Biochemist: The target is a probable thioredoxin from Methanothermobacter thermautotrophicus: VVNIEVFTSPTCPYCPMAIEVVDEAKKEFGDKIDVEKIDIMVDREKAIEYGLMAVPAIAINGVVRFVGAPSREELFEAINDEME

The starting binder is an antibody Fv: VH: QVQLVQSGAEVKKPGASVKVSCKASGYTLTDYFMNWVRQAPGQGLEWMGEINPYNGKTYYDEKFQGRVTMTRDTSISTAYMELSRLRSDDTAVYYCARFDLFNVPPSSYWGQGTTVTVSS VL: DIQMTQSPSFLSASVGDRVTITCRASQSVMGFFAWYQQKPEKAPKRLIYKASSLESGVPSRFSGSGSGTEFTLTISSLQPEDFATYYCQQLKSPPFTFGQGTKLEIK

This is the structural model for those sequences.
């Protein structure tokens, strides 16, 4: 199972786009991925631990792969890379 | 326009408590951590603690643990800092402040400061 | 707790000079680091965030550099309005400590 963590904040203008792409990934990959949406107002400590200085950001299996909202193609490629 | 407006100056005796208010306008209070920083006369800045106004969770500097309480009332967009068992070395200007870290672009806003004088 | 030590504590310089202030953290703060300017009787004003990013509205003569444990604030050509006290702050882990300050006086 590939773990996806998407980091957001309540005021982040690009966070809805990142959430949308991650939601598309969940539809495509189903049970092969596990998605956690992390609000930095609730869990700031995890974002700092990962060295994040901006949102949105997406970590795959605990490694930050994207800062900003990736395209569908970029996210899906990164997920597939983790499955091989 | 973001503003942080604090309550007025206070004169207190040792052993008393003080409660400073910080009214936020121009943004939604629950979207950002609120910090409290003090500055004794002629001295540097001293971070006291923070509150997450969304859930009310706090983190206090150990120096103030047991004497400081930070709260908020989201219905009036106001944060509070209460310091108890005051002593003369608590004489300082107290600031509320917002230190945006993750926003793009991040911003920093400070209240005007509240002078608290503790004298016997 | 992470200690922040500024150097120098006092600095005297002339208009037009290049000024450098340093700040050392007792352990790595990565880039979770800011610089502030404070004028007498005023609240601090943030100049630099994320160690090197210039705050909106801050003149380009101000710059920040460093990561980890060593950070610098540079004023490339000192102006009369830059007379102030400067503070560093780490934002990696609470308590979010400040340096002790550097007072910049104009000769």
């Amino acid at each position: 199972v590939v773990n996806i963590e998407v980091f957001t904040s309540p005021t982040c203008p690009y966070c809805p786009m990142a959430i949308e792409v991650v939601d598309e990934a969940k539809k495509e990959f189903g049970d092969k991925i596990d998605v956690e949406k992390i609000d930095i107002m609730v869990d700031r400590e995890k974002a700092i631990e990962y060295g994040l200085m901006a949102v949105p950001a997406i970590a795959i299996n605990g490694v930050v792969r994207f800062v900003g909202a990736p395209s569908r193609e970029e996210l899906f490629e990164a997920i597939n890379d983790e499955m091989e | 326009q973001v503003q942080l407006v604090q309550s007025g100056a206070e004169v207190k005796k040792p052993g008393a408590s003080v409660k400073v208010s910080c009214k936020a306008s121009g943004y939604t209070l629950t979207d950002y951590f609120m910090n409290w920083v003090r500055q004794a006369p002629g001295q540097g800045l001293e971070w006291m603690g923070e509150i997450n106004p969304y859930n009310g969770k706090t983190y206090y500097d150990e120096k103030f643990q047991g004497r400081v309480t930070m709260t908020r009332d989201t219905s009036i967009s106001t944060a509070y800092m209460e310091l108890s068992r005051l002593r003369s070395d608590d004489t300082a200007v107290y600031y509320c402040a917002r230190f945006d870290l993750f926003n793009v672009p991040p911003s920093s806003y400070w209240g005007q400061g509240t002078t608290v004088t503790v004298s016997s | 707790d992470i200690q922040m030590t500024q150097s120098p504590s006092f600095l005297s310089a002339s208009v037009g000079d290049r000024v450098t202030i340093t700040c050392r953290a007792s352990q790595s703060v990565m880039g979770f680091f800011a610089w502030y300017q404070q004028k007498p009787e005023k609240a601090p004003k943030r100049l630099i965030y994320k160690a090197s990013s210039l705050e909106s509205g801050v003149p380009s003569r101000f710059s920040g550099s460093g990561s980890g444990t060593e950070f610098t604030l540079t004023i490339s050509s000192l102006q009369p309005e830059d007379f102030a006290t400067y503070y560093c702050q780490q934002l990696k882990s609470p308590p979010f400590t400040f340096g002790q300050g550097t007072k910049l006086e104009i000769k």

How does it sit?

Structural biologist: All the structures and binding effects we discuss are computed, not measured. Numbering is sequential along each chain; H: and L: mark the antibody's heavy and light chains, and target residues have no prefix.

H:Phe102, in CDR-H3, lies against Ile40, Arg44, Ala47, Leu52 and Met53. Arg44 also forms a salt bridge with H:Glu50 and meets H:Phe33 and L:Phe96. CDR-H1 reaches the loop at Pro10 and Thr11, while the light chain covers Ile48 and Gly51 through Met53.

Biochemist: What happens with H:Tyr32His, L:Glu55Gln and L:Phe96Trp?

Structural biologist: H:Tyr32 rests on Thr11 and L:Phe96 on Arg44, while L:Glu55 has no stable contact. The variant ranks lower than the start. The tryptophan keeps Arg44, but the histidine only grazes Met41, and H:Asn103 loses its hydrogen bond to Thr11. A looser hold on that loop may be the cost, although H:Asp31 gains a bond there.

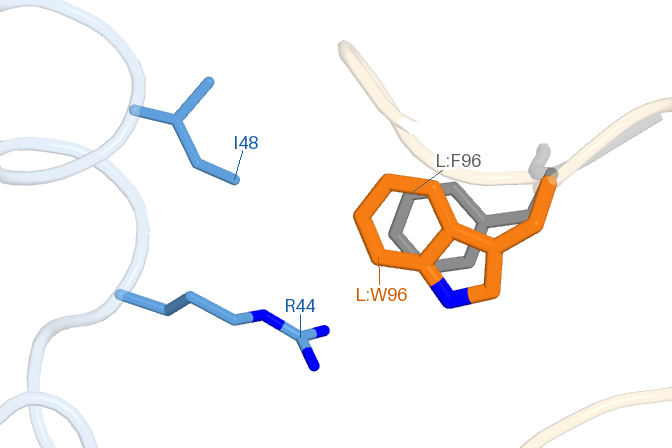
L:Phe96Trp beside Arg44 and Ile48, with the old side chain gray, the new one orange and target residues blue. In every panel, a dashed line is a polar contact in that particular model; a bond that most other predictions lack is treated as absent in the text.

Biochemist: And H:Tyr32His and L:Phe96Trp with H:Asn103Asp?

Structural biologist: That also replaces the asparagine bonded to Thr11. It ranks slightly higher, and all three swaps enter the running best. The aspartate has no lasting contact, the histidine brushes Thr11 and Met41, and the tryptophan stays on Arg44. L:Lys92 now meets Ile48, which may help, but no single swap can take the credit.

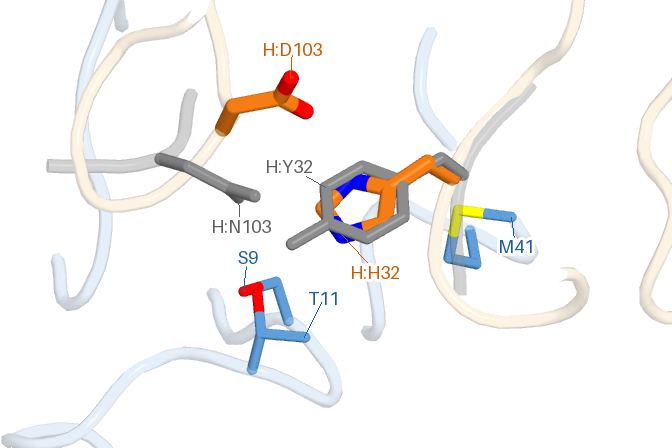
H:Tyr32His and H:Asn103Asp near Ser9, Thr11 and Met41.

Biochemist: What about H:Phe99Ile, in CDR-H3?

Structural biologist: The phenylalanine makes no consistent contact with the target. This swap outperforms the running best in silico and is kept. Isoleucine makes none either, but the backbone of H:Val104 gains a hydrogen bond to Thr11. Perhaps the smaller side chain lets the loop settle differently.

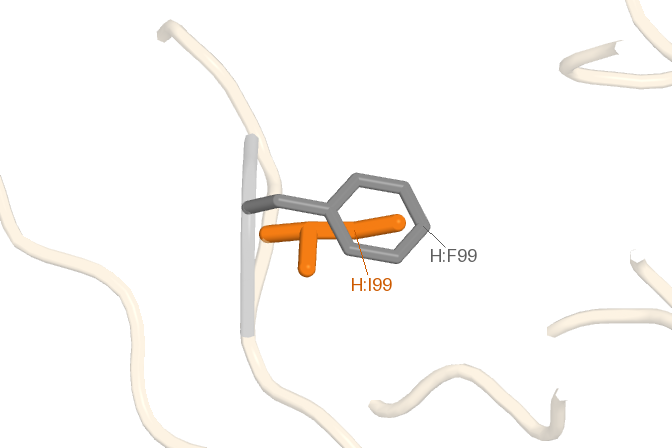
H:Phe99Ile, with no target residue near enough to draw.

Biochemist: How does H:Phe33Gln fare?

Structural biologist: That CDR-H1 ring lies against Met41 and Arg44. The variant ranks far lower, and the complex cannot be modelled reliably. Flexible, polar glutamine probably cannot replace the flat surface that those long side chains rest on.

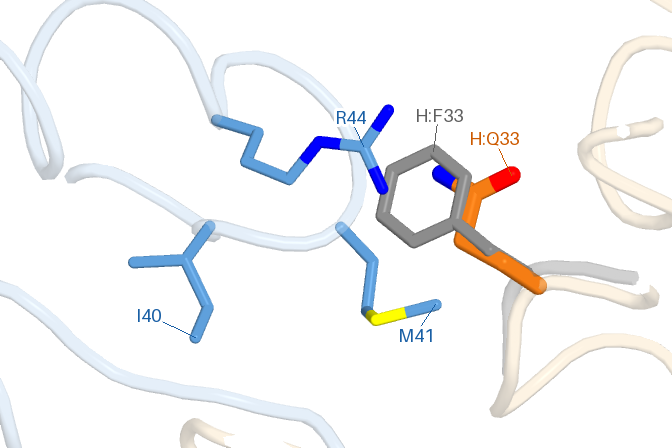
H:Phe33Gln with Ile40, Met41 and Arg44.

Biochemist: Suppose the swaps are L:Gly31Gln and L:Glu55Gln?

Structural biologist: The glycine, in CDR-L1, just brushes Met53, and the glutamate has no regular target partner. The ranking is about level, so neither is kept. L:Gln31 packs against Met53, but H:Phe102 loses that residue and L:Phe32 loses both it and Leu52, which looks like an even trade.

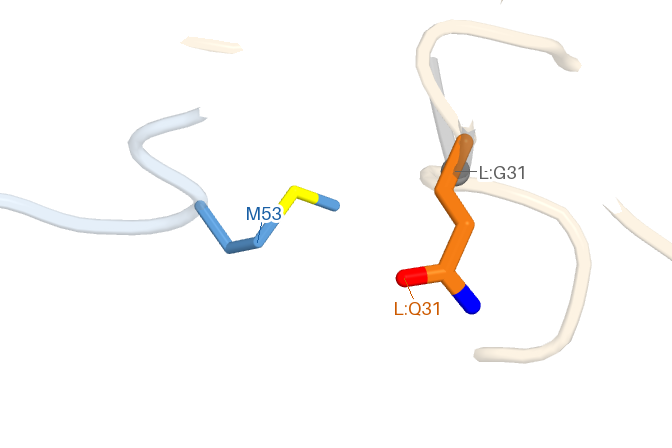
L:Gly31Gln beside Met53.

Biochemist: And L:Gly31Gln with H:Ser107Gly?

Structural biologist: H:Ser107, in CDR-H3, has no stable target contact. This variant roughly ties with the running best, which stays. Again the glutamine gains Met53 as H:Phe102 lets it go.

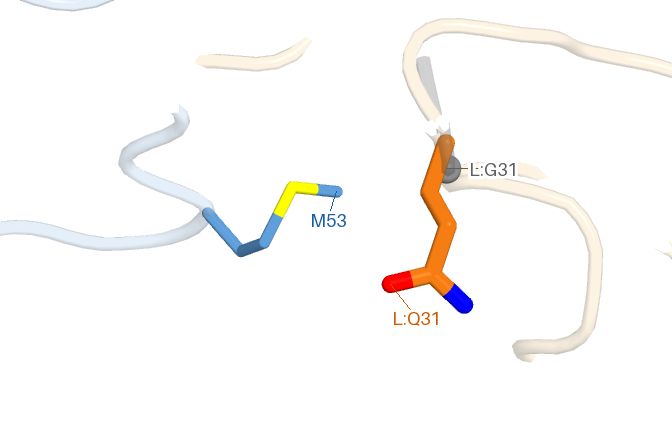
L:Gly31Gln and the target's Met53.

Biochemist: What do H:Thr30Met, H:Phe33Trp and L:Lys50Met do together?

Structural biologist: H:Thr30 grazes Met41, and H:Phe33 supports Met41 and Arg44. L:Lys50, in CDR-L2, lies along Met53 and hydrogen bonds to its backbone. The combination is predicted to diminish binding greatly. The packing at these positions survives, but methionine cannot donate lysine's hydrogen bond. Despite new contacts elsewhere, H:Val104 loses its bond to Thr11, and a salt bridge that the running best makes from H:Asp100 to Arg44 breaks. The bulkier ring may crowd that area.

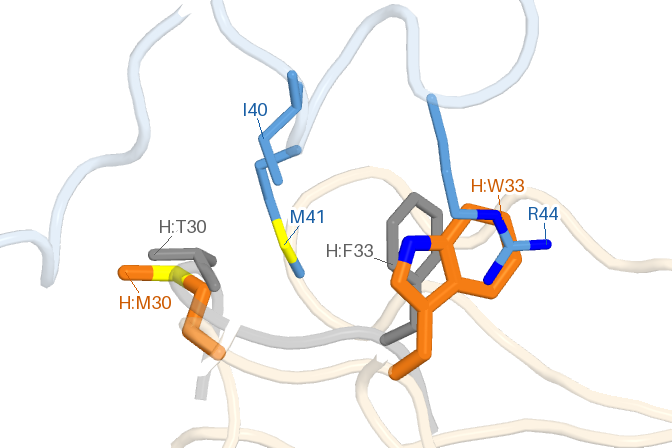
H:Phe33Trp and H:Thr30Met near Ile40, Met41 and Arg44.

Biochemist: How about H:Asn52Asp with L:Lys92Ile?

Structural biologist: H:Asn52, in CDR-H2, hydrogen bonds to the backbone of Met41, and L:Lys92 leans on Ile48. The pair is far inferior by the score, with no trustworthy placement on the target. Aspartate cannot donate a hydrogen bond to a backbone carbonyl as asparagine can, a plausible cause, though the other swap may contribute.

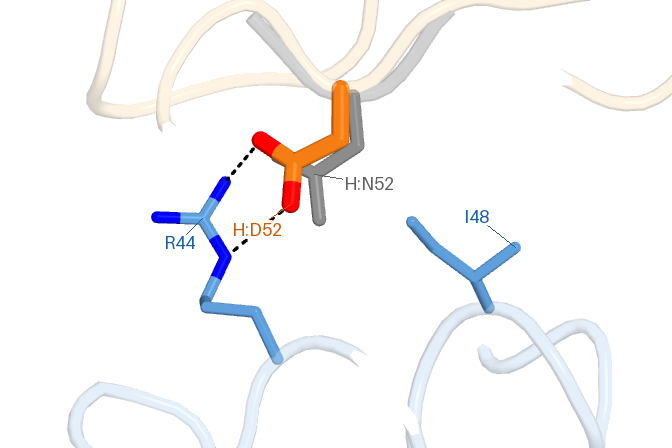
H:Asn52Asp with Arg44 and Ile48, the old binder overlaid on the new pose.

Biochemist: And H:Asp100Gln, H:Phe102Trp and L:Gly31Val?

Structural biologist: H:Asp100 pairs with Arg44, H:Phe102 fills the largely hydrophobic patch around Ile40, Ala47 and Leu52, and L:Gly31 skims Met53. This ranks far lower, and its pose is uncertain. Removing a charge beside Arg44 while enlarging the central ring could disrupt both pairing and fit.

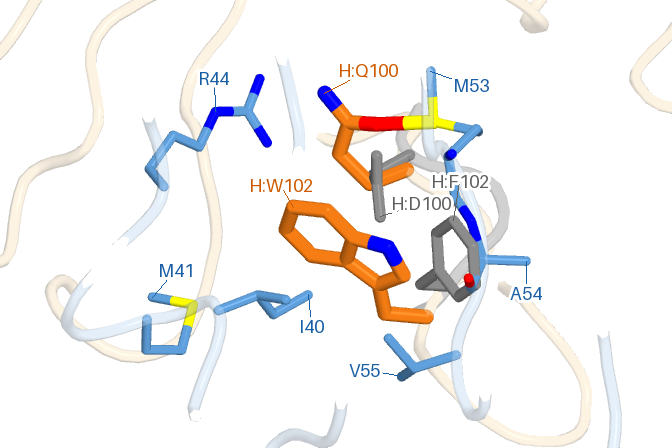
H:Phe102Trp and H:Asp100Gln near Ile40, Arg44 and Met53, the old binder overlaid on the new pose.

Biochemist: What comes of H:Thr30Val, H:Phe33Glu and L:Lys50Tyr?

Structural biologist: Before the swaps, the threonine grazes Met41, the ring meets Met41 and Arg44, and the lysine holds Met53. The variant underperforms badly in silico and gives no dependable structure. Glutamate might seem a natural partner for Arg44, but the ring's packing may matter more. The accompanying swaps leave that unproven.

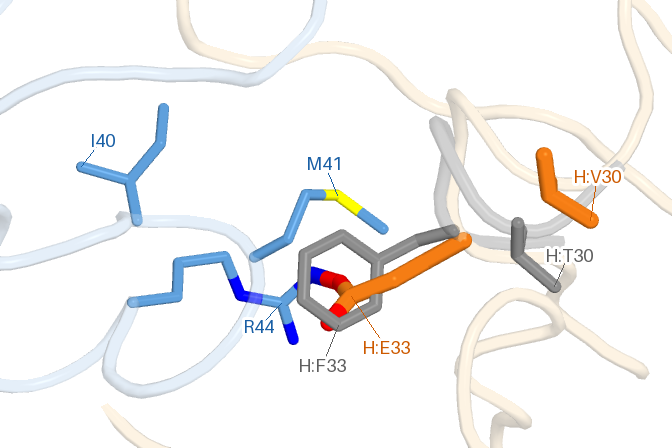
H:Phe33Glu and H:Thr30Val beside Ile40, Met41 and Arg44.

Biochemist: What about H:Tyr54Trp, H:Phe102Tyr and L:Phe32Val?

Structural biologist: H:Tyr54 lightly touches Met41 and Val42, H:Phe102 occupies the central patch, and L:Phe32 spans Ile48 and Gly51 through Met53. The result ranks lower. The tryptophan settles on Val42 and the tyrosine makes a backbone hydrogen bond with Val55, but the valine hardly reaches Met53, and the H:Asp100 salt bridge goes. Those losses seem to outweigh the new polar contacts here and elsewhere.

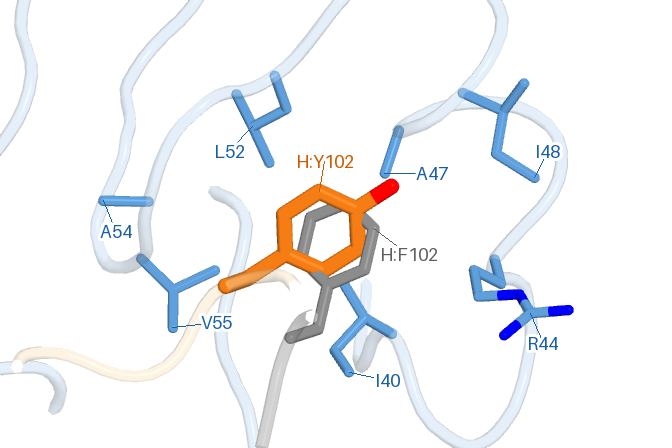
H:Phe102Tyr among Ile40, Arg44, Ala47, Leu52 and Val55.

Biochemist: What does L:Gly31Gln do alone?

Structural biologist: Glycine offers only its faint touch on Met53. Replacing it leaves the ranking essentially unchanged, and the swap is not adopted. Glutamine gains Met53 and H:Tyr59 bonds to Glu45, while H:Phe102 loses Met53 and L:Phe32 loses Leu52. The changes apparently cancel.

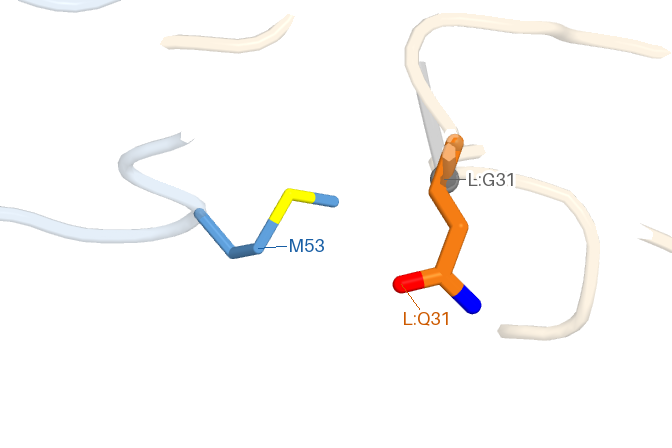
L:Gly31Gln next to Met53.

Biochemist: And H:His32Gly, H:Val104Leu and H:Ser108Asp?

Structural biologist: The histidine touches Thr11, the valine bonds to Thr11 through its backbone and rests on Cys12, and the serine has no steady partner. Predicted binding diminishes sharply. Glycine only grazes Met41, and leucine ends up loosely near Ala54 and Val55. The H:Asp100 salt bridge and L:Lys50 hydrogen bond also vanish, suggesting that the interface shifts.

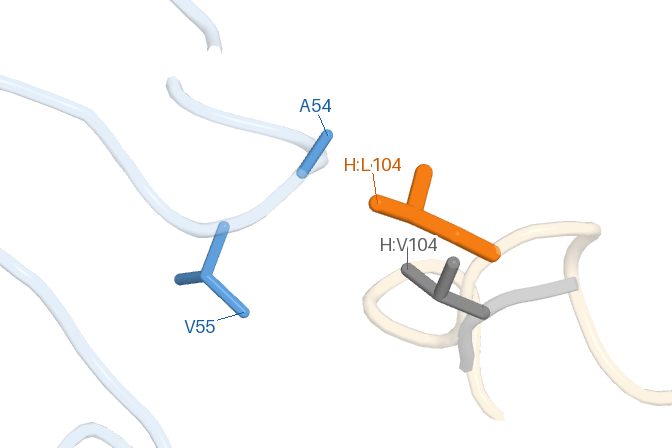
H:Val104Leu with Ala54 and Val55, the old binder overlaid on the new pose.

Biochemist: How does H:Ser108Ala with L:Gly31Gln fare?

Structural biologist: The CDR-H3 serine has no lasting contact, and the glycine skims Met53. This pair is slightly superior by the score, so both join the running best. Glutamine takes up Met53, while H:Phe102 gives it up and L:Phe32 loses Leu52. Since glutamine alone is neutral, alanine may supply the small gain, but the contacts don't show how.

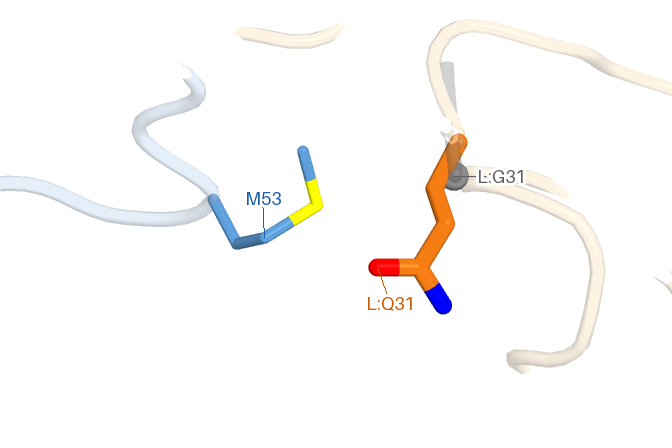
L:Gly31Gln shown with Met53.

Biochemist: What happens with H:Val104Glu, L:Met30Arg and L:Trp96Phe?

Structural biologist: H:Val104 sits against Thr11 and Cys12, L:Met30 brushes Ile48 and Gly51, and L:Trp96 flanks Arg44. The variant ranks far below the new running best. Arginine bonds to the backbones of Ile48 and Glu49, and L:Phe96 keeps Arg44. However, the glutamate leaves the Thr11 loop, and Arg44 loses its bridge to H:Asp100 and its packing with H:Phe102. A charge may be poorly suited to the valine's niche.

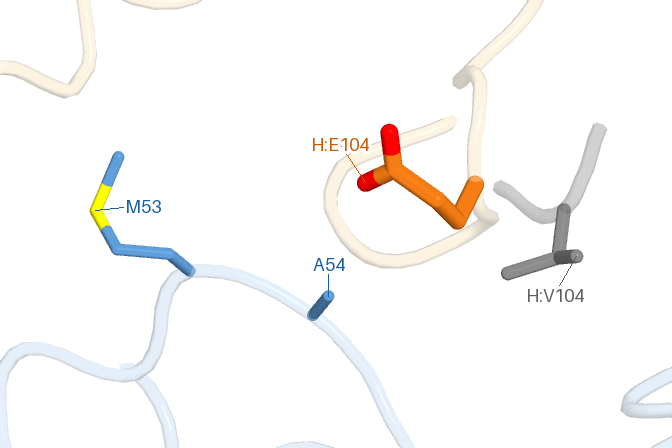
H:Val104Glu with Met53 and Ala54, the old binder overlaid on the new pose.

Biochemist: And H:His32Tyr, H:Phe33Val and L:Trp96Tyr?

Structural biologist: The histidine lightly touches Thr11 and Met41, while the other two rings flank Arg44, with H:Phe33 also on Met41. In silico this underperforms by a wide margin, and no convincing pose emerges. Valine is probably too short to stand in for the ring. Every variant so far that replaces H:Phe33 falls steeply, though only the glutamine swap isolates the position.

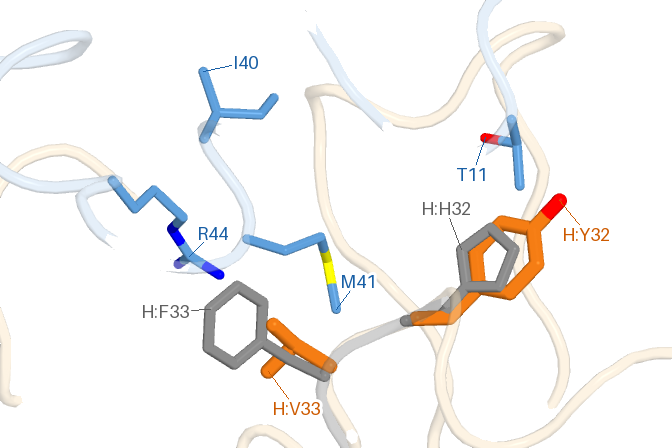
H:Phe33Val and H:His32Tyr near Thr11, Ile40, Met41 and Arg44.

Biochemist: What about H:Asp100Gln with L:Lys50Val?

Structural biologist: The aspartate bridges to Arg44, and the lysine bonds to the backbone of Met53. The variant is much inferior by the score. Glutamine merely grazes Met41 and Arg44, while valine touches Met53 without the hydrogen bond. H:Val104 also comes away from Thr11 and Cys12, so these polar links may help position the wider interface.

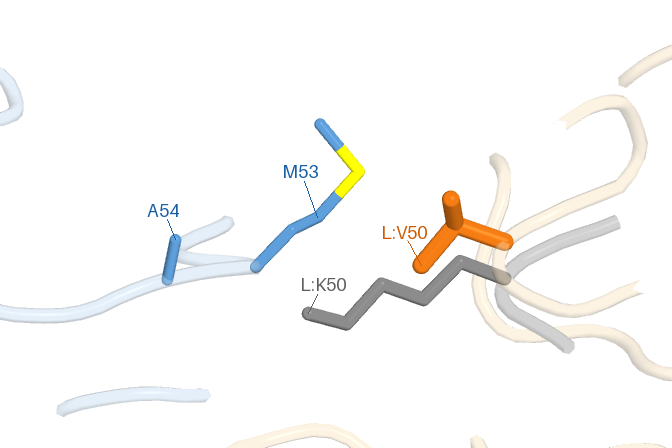
L:Lys50Val beside Met53 and Ala54.

Biochemist: How does H:Asp31Trp do?

Structural biologist: That CDR-H1 aspartate rests against Pro10 and Thr11. The swap is predicted to diminish binding. Tryptophan reaches the same residues, while H:Val104 loses Cys12. The extra bulk finds no new partner and may nudge the target loop away from CDR-H3.

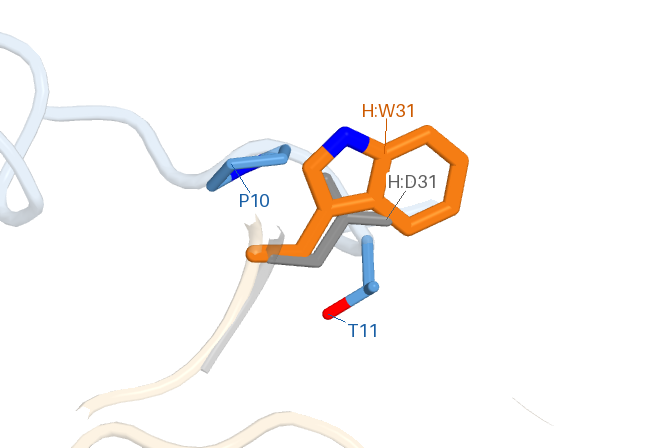
H:Asp31Trp with Pro10 and Thr11.

Biochemist: And H:His32Tyr with L:Lys92Phe?

Structural biologist: The histidine skims Thr11 and Met41, and the CDR-L3 lysine leans on Ile48. This ranks lower. Tyrosine packs against Thr11 and phenylalanine against Ile48, but L:Phe32 loses Met53. That loss may matter, though the contacts give no clear explanation.

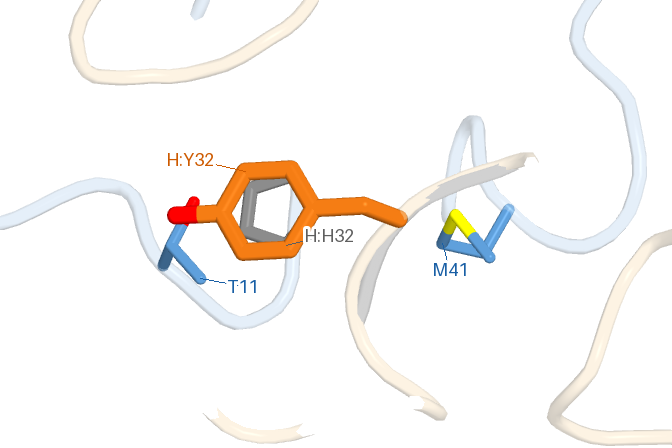
H:His32Tyr near Thr11 and Met41.

Biochemist: Which design is best overall?

Structural biologist: The one carrying H:Tyr32His, H:Phe99Ile, H:Asn103Asp, H:Ser108Ala, L:Gly31Gln and L:Phe96Trp. It ranks far higher than the start, and its interface is predicted with confidence.

Its sequence is: VH: QVQLVQSGAEVKKPGASVKVSCKASGYTLTDHFMNWVRQAPGQGLEWMGEINPYNGKTYYDEKFQGRVTMTRDTSISTAYMELSRLRSDDTAVYYCARIDLFDVPPSAYWGQGTTVTVSS VL: DIQMTQSPSFLSASVGDRVTITCRASQSVMQFFAWYQQKPEKAPKRLIYKASSLESGVPSRFSGSGSGTEFTLTISSLQPEDFATYYCQQLKSPPWTFGQGTKLEIK

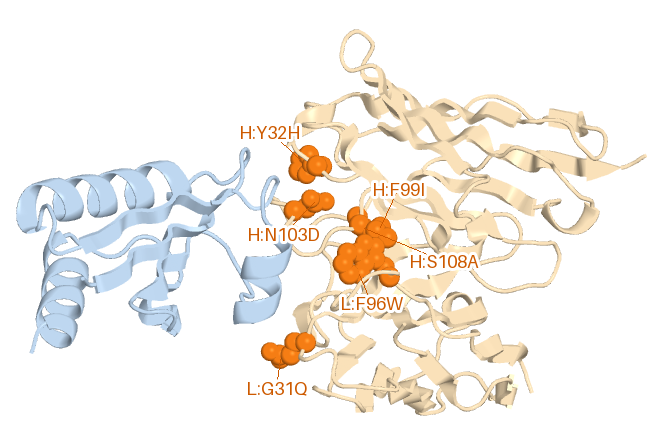
The whole final complex, with the target pale blue, the binder pale orange and side chains that differ from the start as orange spheres.

Biochemist: So what does this target want from a binder?

Structural biologist: The predictions favor surrounding Arg44 with carboxylates, H:Glu50 and H:Asp100, and aromatic rings, H:Phe33 and L:Trp96. They favor phenylalanines, H:Phe102 and L:Phe32, over the hydrophobic surface around Ile48, and hydrogen bond donors, H:Asn52 and L:Lys50, facing the backbones of Met41 and Met53. The loop from Pro10 to Cys12 appears to suit compact residues such as H:Asp31 and H:Val104.

Variants that replace H:Phe33, remove those polar links, or put bulk or charge in place of H:Val104 rank far lower, although most carry several swaps at once. A larger ring is no dependable gain. The predictions favor preserving this core and adjusting the CDR-H3 residues behind it, as with H:Ile99, which helps without a steady target contact of its own.